The target is a hypothetical protein, and the binder is a nanobody. Both are numbered sequentially along the chains shown here.

Target sequence: MKSDGYVKYVCDKCGKTAYVAAGDTEAREWFAVRRYSAGKATRIAEDVAPDIYELCSKCNASFTTFMQKDDASFEAWLKEVGQ

Starting nanobody: QVQLVESGGGLVQPGGSLRLSCAASGSIFSLYSMGWYRQAPGKQRELVAHINSRGSTNYADSVKGRFTISRDNAKNTVYLQMNSLKPEDTAVYYCNEEYMEFGNFVQYRRNPANSWGQGTQVTVSS

Co-folded model of the target and the binder:
């Protein structure tokens, strides 16, 4: 928690660091990623707490590409009939 | 950078219809869930309708059956079709990006408190 009117962002992937004033639109260049462990099994009731990661814009683009590739691979698998 | 511009508001009679548009600039629009919000004078901003990146929708109880959210990813645009309008629908309507979902991950863009656009006024009166 920051009481001096700035928020510190540190990218969990590359270490990029920024200090962003409250209300500054630069915060829109930062992304939070919530990760739910074990998927559905850890989501019983509303008391499941995810892990939270911070990503800068560049690393978020990399993360998005990674996830789209994984999703595309699953869709391809789903369409294949057994070999 | 994603910039959002709302349009399509106006003055209509009760029972009338309007279609709101939310034009986005940016190459990753199709990955975001998008929401329409409204704020009447003296009230808190409330979520009206939500559409995720796969096209699944959710609505506030007060608008179910009357409002339809949709998206056109080729045009980077989200729409809100508002039918059977009532005086209590009078408000400034805003769109905003929400989150992206990937498997067991949910990703948000960090937004400052003042990230909302100008909105578009909808007034329902006879």
């Amino acid at each position: 928690m920051k009481s001096d009117g700035y928020v510190k962002y540190v990218c969990d992937k590359c270490g990029k660091t920024a200090y962003v004033a409250a209300g500054d639109t630069e915060a829109r260049e930062w992304f939070a990623v919530r990760r739910y462990s074990a998927g559905k099994a850890t989501r019983i009731a509303e008391d499941v707490a995810p892990d939270i990661y911070e990503l800068c814009s560049k690393c978020n683009a990399s993360f998005t590409t990674f996830m789209q590739k994984d999703d595309a691979s699953f869709e391809a698998w789903l369409k294949e009939v057994g070999q | 950078q994603v910039q959002l511009v709302e349009s399509g508001g106006g003055l209509v009679q009760p029972g009338g219809s309007l279609r709101l548009s939310c034009a986005a600039s940016g190459s990753i629009f199709s990955l975001y869930s998008m929401g329409w919000y409204r704020q009447a004078p003296g009230k808190q901003r409330e979520l009206v309708a939500h559409i995720n990146s796969r096209g699944s929708t959710n609505y506030a109880d007060s608008v179910k059956g009357r409002f339809t959210i949709s998206r056109d990813n080729a045009k980077n645009t989200v729409y809100l079709q508002m039918n059977s309008l009532k005086p209590e629908d009078t408000a400034v309507y805003y769109c905003n990006e929400e989150y992206m979902e990937f498997g067991n991950f949910v990703q948000y863009r960090r937004n400052p408190a003042n990230s909302w656009g100008q909105g578009t006024q909808v007034t329902v009166s006879s």

Every structure and every binding effect below is computed, and none has been measured.

The first variant carries p.Asn104Lys and p.Phe105Thr, both in CDR3, and it is predicted to be affinity-reducing, so the working design stays as it is. In that design, the binder's Asn104 pairs backbone to backbone with target Tyr36, and its side chain also hydrogen-bonds to Tyr36's backbone. Phe105 sits against target Val33, Arg35, Phe63 and Met67. With both edits in, the model no longer places either residue reliably. Threonine is smaller and more polar than phenylalanine, which probably suits that largely greasy patch less well, but the pair can't be separated here.

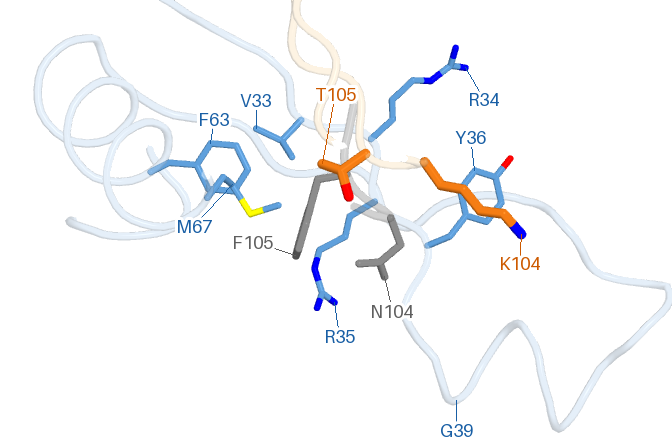
Close-up of p.Asn104Lys and p.Phe105Thr near target Val33, Arg35, Tyr36, Phe63 and Met67, with old side chains gray, new ones orange and target residues blue. The close-ups each come from a single predicted structure, whose polar contacts are dashed; the text follows the consensus of the predictions, so the two can differ.

Next come p.Tyr32Leu in CDR1 and p.Asn104Val in CDR3. With these edits, the interface is predicted to become weaker, and the working design is unchanged. Tyr32 only grazes target Phe31 to begin with, while Asn104 has its two kinds of hydrogen bond to Tyr36. Neither replacement gets a dependable placement. Valine's side chain can't hydrogen-bond, so losing that link to Tyr36's backbone may contribute, though Tyr32 changes at the same time.

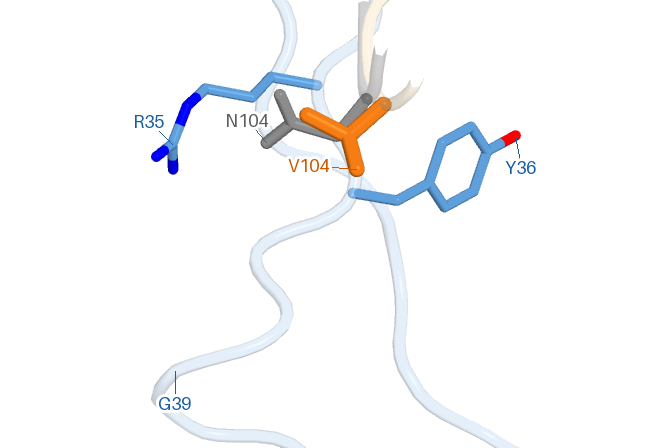
Close-up of p.Asn104Val near target Arg35, Tyr36 and Gly39.

Now a single edit, p.Val106Ser. Should it be adopted, the target is expected to be held more weakly, so it isn't kept. Val106 lies in the middle of the CDR3 stretch that runs along the target, where it pairs its backbone with target Arg34 and rests its side chain on Tyr36. After the edit, the model can't settle on a trustworthy arrangement. Serine is smaller and more polar than valine, and that is the likeliest reason. With nothing else altered, the drop belongs to this edit.

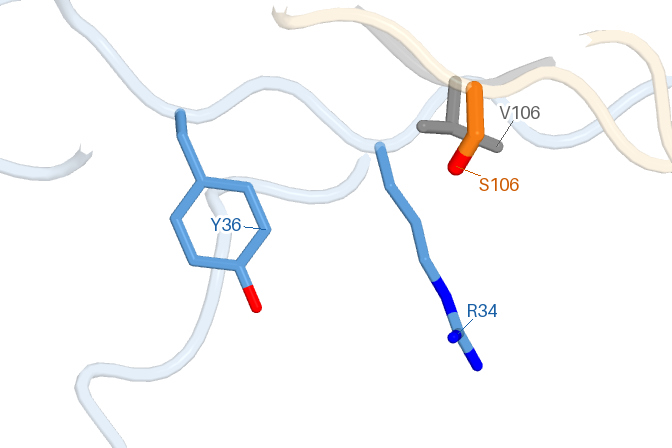
Close-up of p.Val106Ser near target Arg34 and Tyr36.

Then p.Phe105Glu with p.Val106Asp: against the working design, this variant is predicted to be worse, and it is dropped. Two neighboring nonpolar side chains become acidic. Phe105 had been touching Val33, Arg35, Phe63 and Met67 on the target, and Val106 had been touching Tyr36, but no reliable contacts remain for either replacement. Putting negative charge against mostly nonpolar target side chains is probably costly, even with target arginines nearby. Which edit does more harm is unknown.

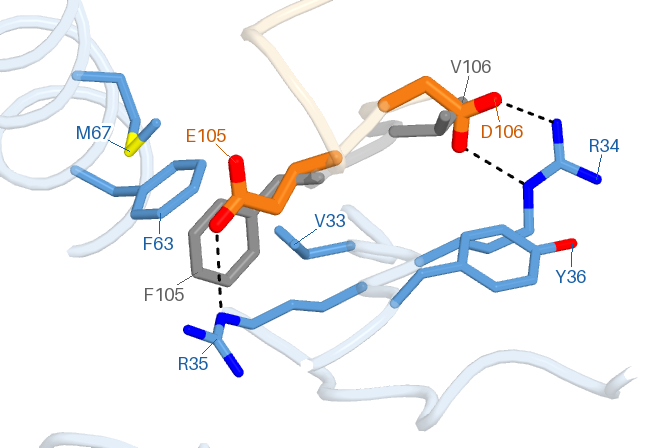
Close-up of p.Phe105Glu and p.Val106Asp near target Val33, Arg34, Arg35, Tyr36, Phe63 and Met67.

The variant with p.Leu31Tyr in CDR1 and p.Arg109Asp in CDR3 is predicted to be affinity-reducing, and the working design stands. Leu31 makes only slight contact with target Thr64 and Gln68. Arg109 does more: its side chain hydrogen-bonds to the backbone of target Arg28 and lies over Arg28 and Phe31. Neither new residue is placed with any confidence. You might expect an acid to do well beside Arg28, but aspartate is much shorter than arginine and may simply not replace its contacts.

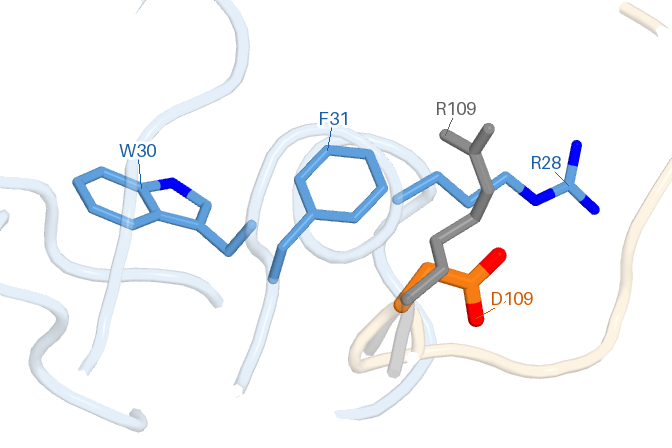
Close-up of p.Arg109Asp near target Arg28, Trp30 and Phe31.

Next, p.Asn104Gly and p.Arg110Ile together. The interface is predicted to become weaker, so neither edit is carried forward. Asn104 has the Tyr36 hydrogen bonds already described. Arg110 forms a salt bridge with target Glu54, pairs its backbone with Trp30 and packs among Tyr9, Ala27, Trp30 and Ala32. The model loses a credible position for both. Glycine has no side chain to offer Tyr36, and isoleucine can't form a salt bridge, so either edit could be responsible on this evidence.

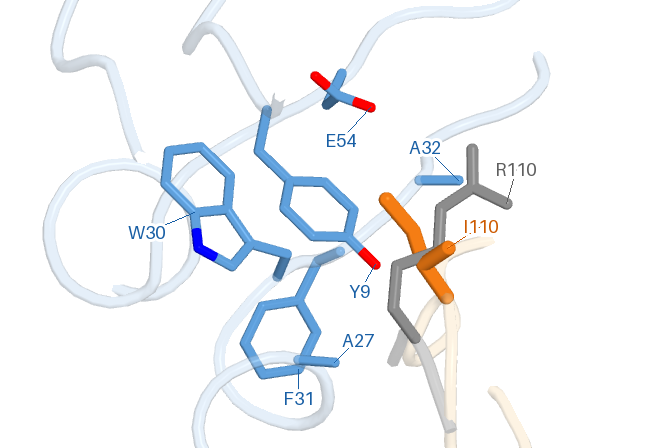
Close-up of p.Arg110Ile near target Tyr9, Ala27, Trp30, Phe31, Ala32 and Glu54.

Here is p.Arg110Ile again, this time alone. Should it be adopted, the target is expected to be held more tightly, and it joins the working design. Ile110 gives up the salt bridge with target Glu54 but keeps the backbone pairing with Trp30 and packs on Tyr9, Trp30, Phe31, Ala32 and Glu54. A nonpolar side chain plausibly suits the aromatic residues there. Elsewhere, the binder's Gln1 and Gln107 pick up hydrogen bonds, to Ser57 and to Asn60 and Thr64. This result also shifts suspicion for the previous variant onto p.Asn104Gly, or onto the combination.

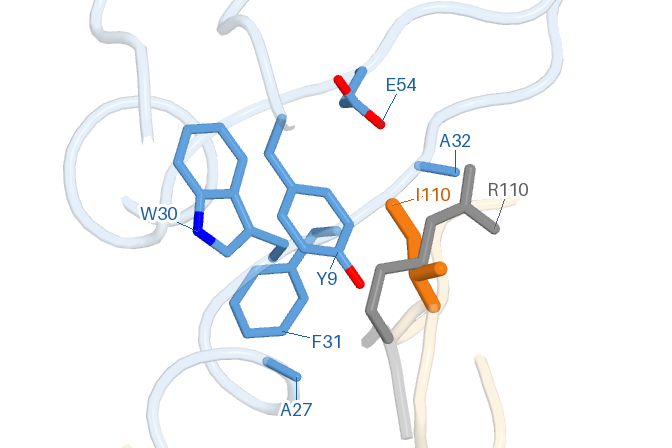
Close-up of p.Arg110Ile, as a single edit, near target Tyr9, Ala27, Trp30, Phe31, Ala32 and Glu54.

From that new baseline, p.Ile28Asp in CDR1 is combined with p.Phe102Trp in CDR3. This variant is predicted to be better than the working design, and both edits are kept. Ile28 had touched target Thr64 and Gln68, whereas Asp28 has no lasting contact. Phe102 had rested on Phe63, Thr64 and Met67, and Trp102 now covers Met67 and Gln68. Tryptophan's larger aromatic surface may help at the target's Met67, but the contact count doesn't clearly grow, and the credit can't be divided between the two edits.

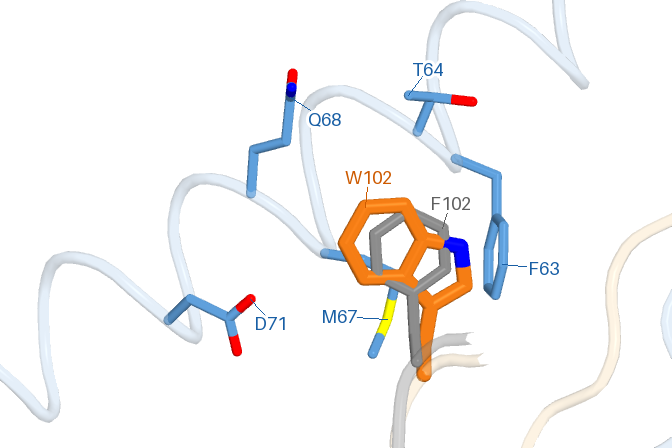
Close-up of p.Phe102Trp near target Phe63, Thr64, Met67 and Gln68.

The next variant, p.Phe105Ala plus p.Tyr108Trp, is predicted to be affinity-neutral, so the working design doesn't change. Ala105 keeps only Arg35 of the four target residues that Phe105 touched. Trp108 keeps the backbone pairing with target Ala32 and packs on Ala32, Val33 and Arg34, but loses Tyr108's hydrogen bond to Arg34. One possible reading is that the bulkier tryptophan makes up for the smaller alanine. It can't be tested from this pair.

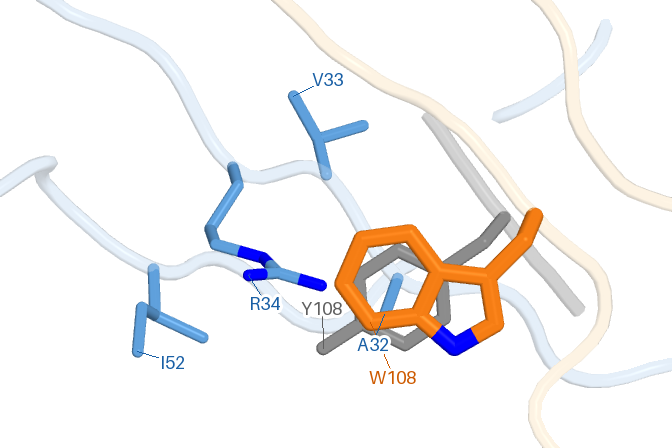
Close-up of p.Tyr108Trp near target Ala32, Val33 and Arg34.

With p.Tyr108Gly and p.Asn114Asp, the interface is predicted to be neither stronger nor weaker, and neither edit is adopted. Gly108 keeps the backbone pairing with target Ala32 and loses everything the tyrosine side chain did at Ala32 and Arg34. Asn114 had hydrogen-bonded to target Arg28 through its own backbone and packed on it, while Asp114 only just reaches Arg28. The level result suggests that the Tyr108 side chain contributes little, since what survives at 108 is the backbone link.

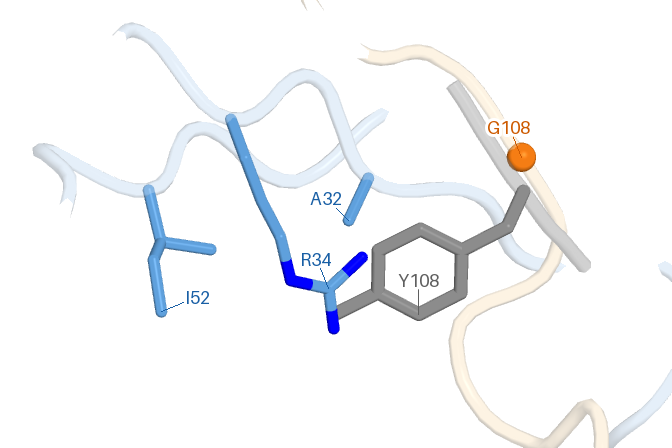
Close-up of p.Tyr108Gly near target Ala32 and Arg34.

Should p.Gly103Phe and p.Asn104Leu be adopted, the target is expected to be held about equally tightly, and the working design is kept. Phe103 gains only a faint touch on target Met67. Leu104 loses the side-chain hydrogen bond to Tyr36's backbone, but keeps the backbone pairing with Tyr36 and packs on Tyr36 and Ala38. Added nonpolar contact may offset the lost hydrogen bond. So Asn104's side chain looks replaceable in this context, despite the earlier failures there.

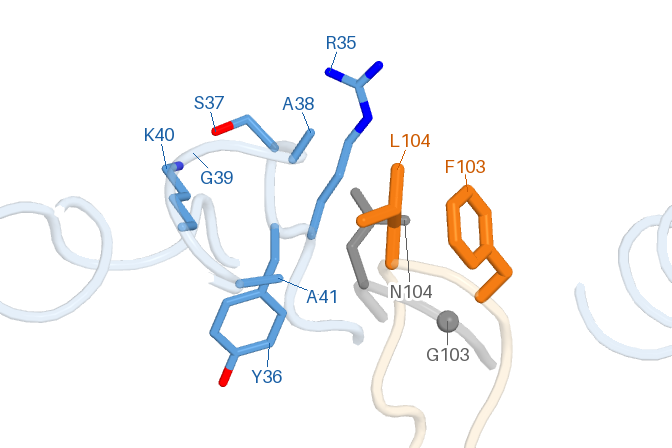
Close-up of p.Gly103Phe and p.Asn104Leu near target Tyr36, Ala38 and neighboring residues.

Now p.Tyr108Ser alone, which is predicted to be equivalent to the working design and isn't carried forward. Ser108 keeps the backbone pairing with target Ala32 and drops the tyrosine's packing on Ala32 and Arg34, along with its hydrogen bond to Arg34. The binder's Arg109 also stops packing on target Arg28. As with glycine, the likely explanation is that the backbone does most of the work at 108, and this time no second edit clouds the picture.

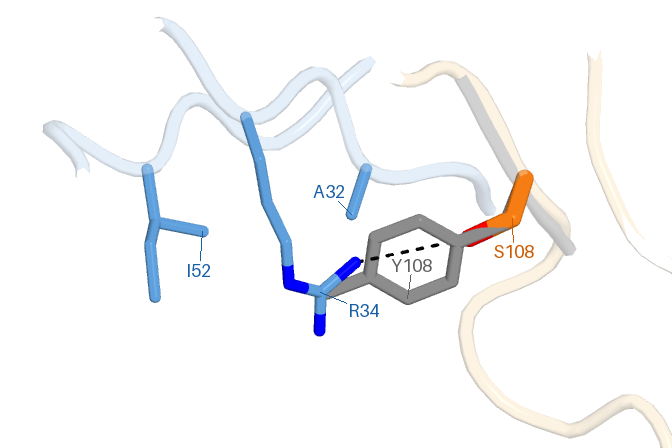
Close-up of p.Tyr108Ser near target Ala32 and Arg34.

Another single edit, p.Asn104Tyr, is predicted to be affinity-neutral, leaving the working design in place. Tyr104 behaves much like Leu104: the backbone pairing with target Tyr36 stays, the side-chain hydrogen bond to Tyr36's backbone goes, and the new side chain packs on Tyr36 and Ala38. Val106 loses its contact with Tyr36. A larger side chain seems to gain about as much surface as the edit gives up in polar contact.

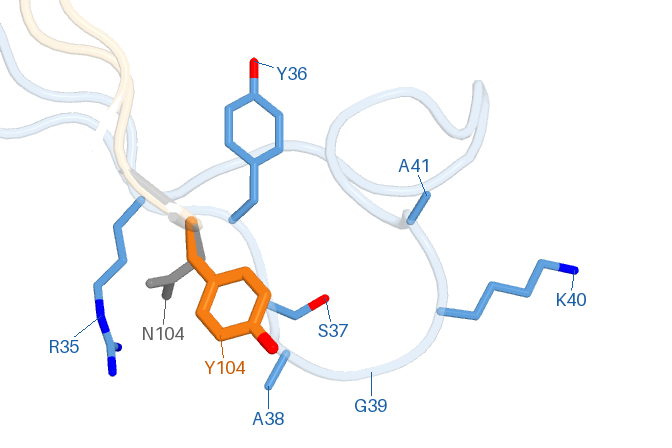
Close-up of p.Asn104Tyr near target Tyr36, Ala38 and neighboring residues.

With p.Phe105Leu and p.Asn114Phe, the interface is predicted to stay about as strong as before, and the working design is retained. Leu105 touches the same four target residues as Phe105: Val33, Arg35, Phe63 and Met67. Phe114 still packs on target Arg28 but loses the backbone hydrogen bond to it. Leucine is nonpolar and fairly large, like phenylalanine, which probably explains why it fills in so easily.

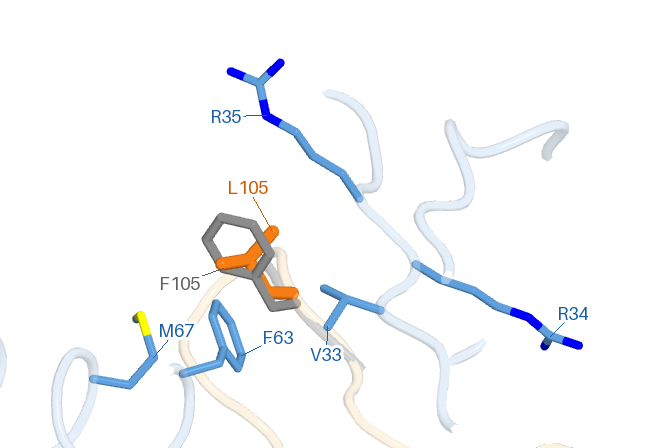
Close-up of p.Phe105Leu near target Val33, Arg35, Phe63 and Met67.

Should p.Tyr108Trp and p.Arg109Glu be adopted, the target is expected to be held far more weakly, so both are rejected. Neither new residue has a believable placement. Arg109 had its side-chain hydrogen bond to the backbone of target Arg28, plus packing on Arg28 and Phe31. Tryptophan at 108 was tolerated alongside p.Phe105Ala, so suspicion falls on p.Arg109Glu, although the combination could matter. Reversing arginine's charge likely removes something the site relies on.

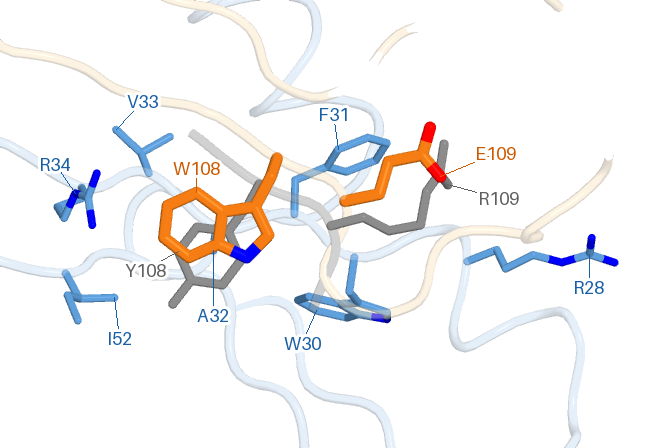
Close-up of p.Tyr108Trp and p.Arg109Glu near target Arg28, Phe31, Ala32, Val33 and Arg34.

Next, p.Ile110Lys with p.Asn114Gln is predicted to be equivalent to the working design, and isoleucine and asparagine stay. Lys110 forms a salt bridge with target Glu54, keeps the backbone pairing with Trp30 and packs on Trp30, Phe31, Ala32 and Glu54, but loses Tyr9. Gln114 has no steady contact with the target. The regained charge pairing may roughly balance the lost nonpolar contact at 110.

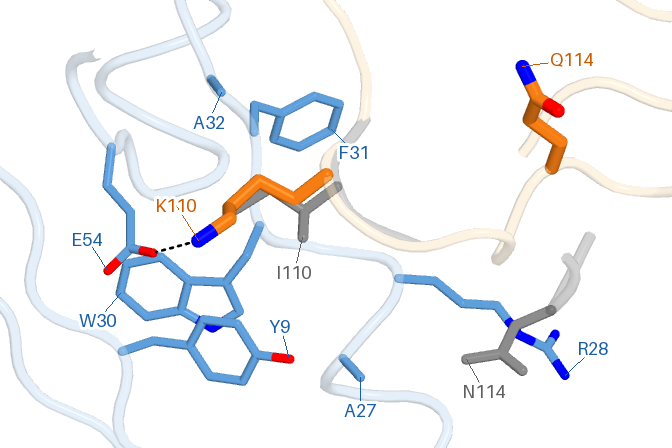
Close-up of p.Ile110Lys and p.Asn114Gln near target Tyr9, Arg28, Trp30, Phe31, Ala32 and Glu54.

The variant with p.Glu98Leu and p.Tyr108Ser is predicted to be affinity-enhancing, and both edits enter the working design. Ser108 looks just as it did alone, with the backbone pairing to target Ala32 kept and the side-chain contacts gone. Residue 98 has no steady target contact before or after. Since p.Tyr108Ser alone was level, the gain points to p.Glu98Leu or to the two together, but the contacts don't show how it arises.

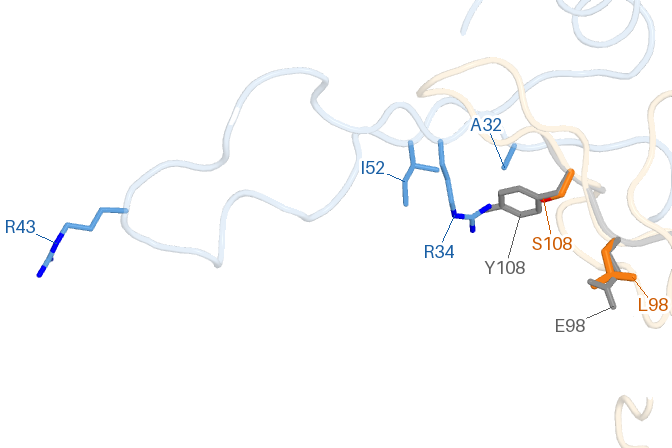
Close-up of p.Glu98Leu and p.Tyr108Ser near target Ala32, Arg34 and Arg43.

Last, p.Ala113Glu and p.Asn114Tyr. The interface is predicted to become stronger, and both edits are kept. Residue 113 has no steady target contact either way. Asn114 had hydrogen-bonded to target Arg28 through its backbone and packed on it, whereas Tyr114 packs on Gly23, Ala27 and Arg28, and its side chain hydrogen-bonds to Gly23's backbone. A large side chain that is both aromatic and polar plausibly helps, but p.Ala113Glu may contribute too.

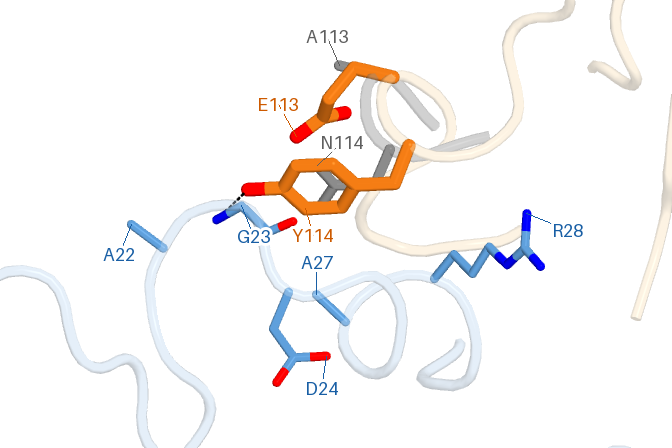
Close-up of p.Ala113Glu and p.Asn114Tyr near target Gly23, Ala27 and Arg28.

That last variant is the overall best, and it is predicted to bind far more strongly than the starting nanobody, with moderate confidence in its modelled interface. It carries p.Ile28Asp, p.Glu98Leu, p.Phe102Trp, p.Tyr108Ser, p.Arg110Ile, p.Ala113Glu and p.Asn114Tyr.

Final nanobody: QVQLVESGGGLVQPGGSLRLSCAASGSDFSLYSMGWYRQAPGKQRELVAHINSRGSTNYADSVKGRFTISRDNAKNTVYLQMNSLKPEDTAVYYCNELYMEWGNFVQSRINPEYSWGQGTQVTVSS

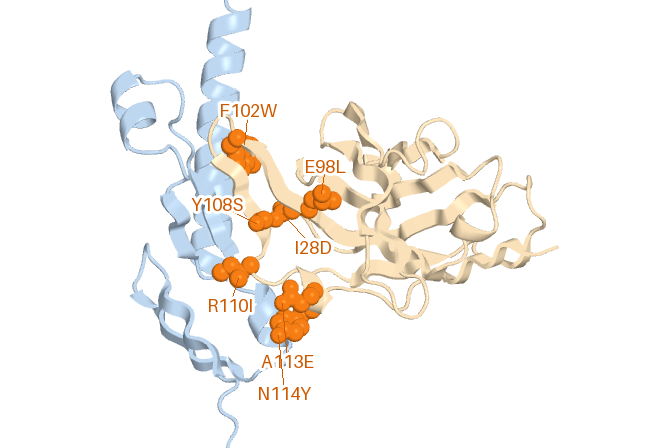
The whole final complex, with the target pale blue, the binder pale orange and the side chains that differ from the start shown as orange spheres.

So what does this target want from a binder? The predictions favor a CDR3 that runs along the target's 30–36 stretch, with residues 104, 106, 108 and 110 pairing their backbones with Tyr36, Arg34, Ala32 and Trp30. Around that backbone ladder, the side chains matter unequally.

Position 106 favors valine: serine alone is predicted to weaken binding. Position 105 appears to want a nonpolar side chain facing Val33, Arg35, Phe63 and Met67. Leucine and even alanine are tolerated in pairs, while threonine and glutamate appear only in weaker ones. Position 109 is best left as arginine, which in the final model hydrogen-bonds to Arg28's backbone and forms a salt bridge with Glu29. Both acidic replacements sit in losing pairs, one of them losing badly.

At 110, isoleucine is predicted to beat arginine against Tyr9, Trp30 and Phe31, with lysine roughly level in a pair. At 108, the side chain looks largely dispensable, since serine alone changes little. Position 104 is less clear: leucine and tyrosine hold level in the later design, but lysine, valine and glycine all come with losses in earlier pairs.

Toward the edges, tryptophan at 102 and tyrosine at 114 belong to improved pairs, so they are reasonable choices without being proven causes. Aspartate, phenylalanine and glutamine at 114 bring no predicted gain in their pairs. The apparent benefit around Glu98 is a reminder that a residue with no target contact can still matter, for reasons the contacts don't reveal.

The main things to avoid, as the predictions have it, are acidic side chains at 105, 106 and 109, and polar replacements for the valine at 106.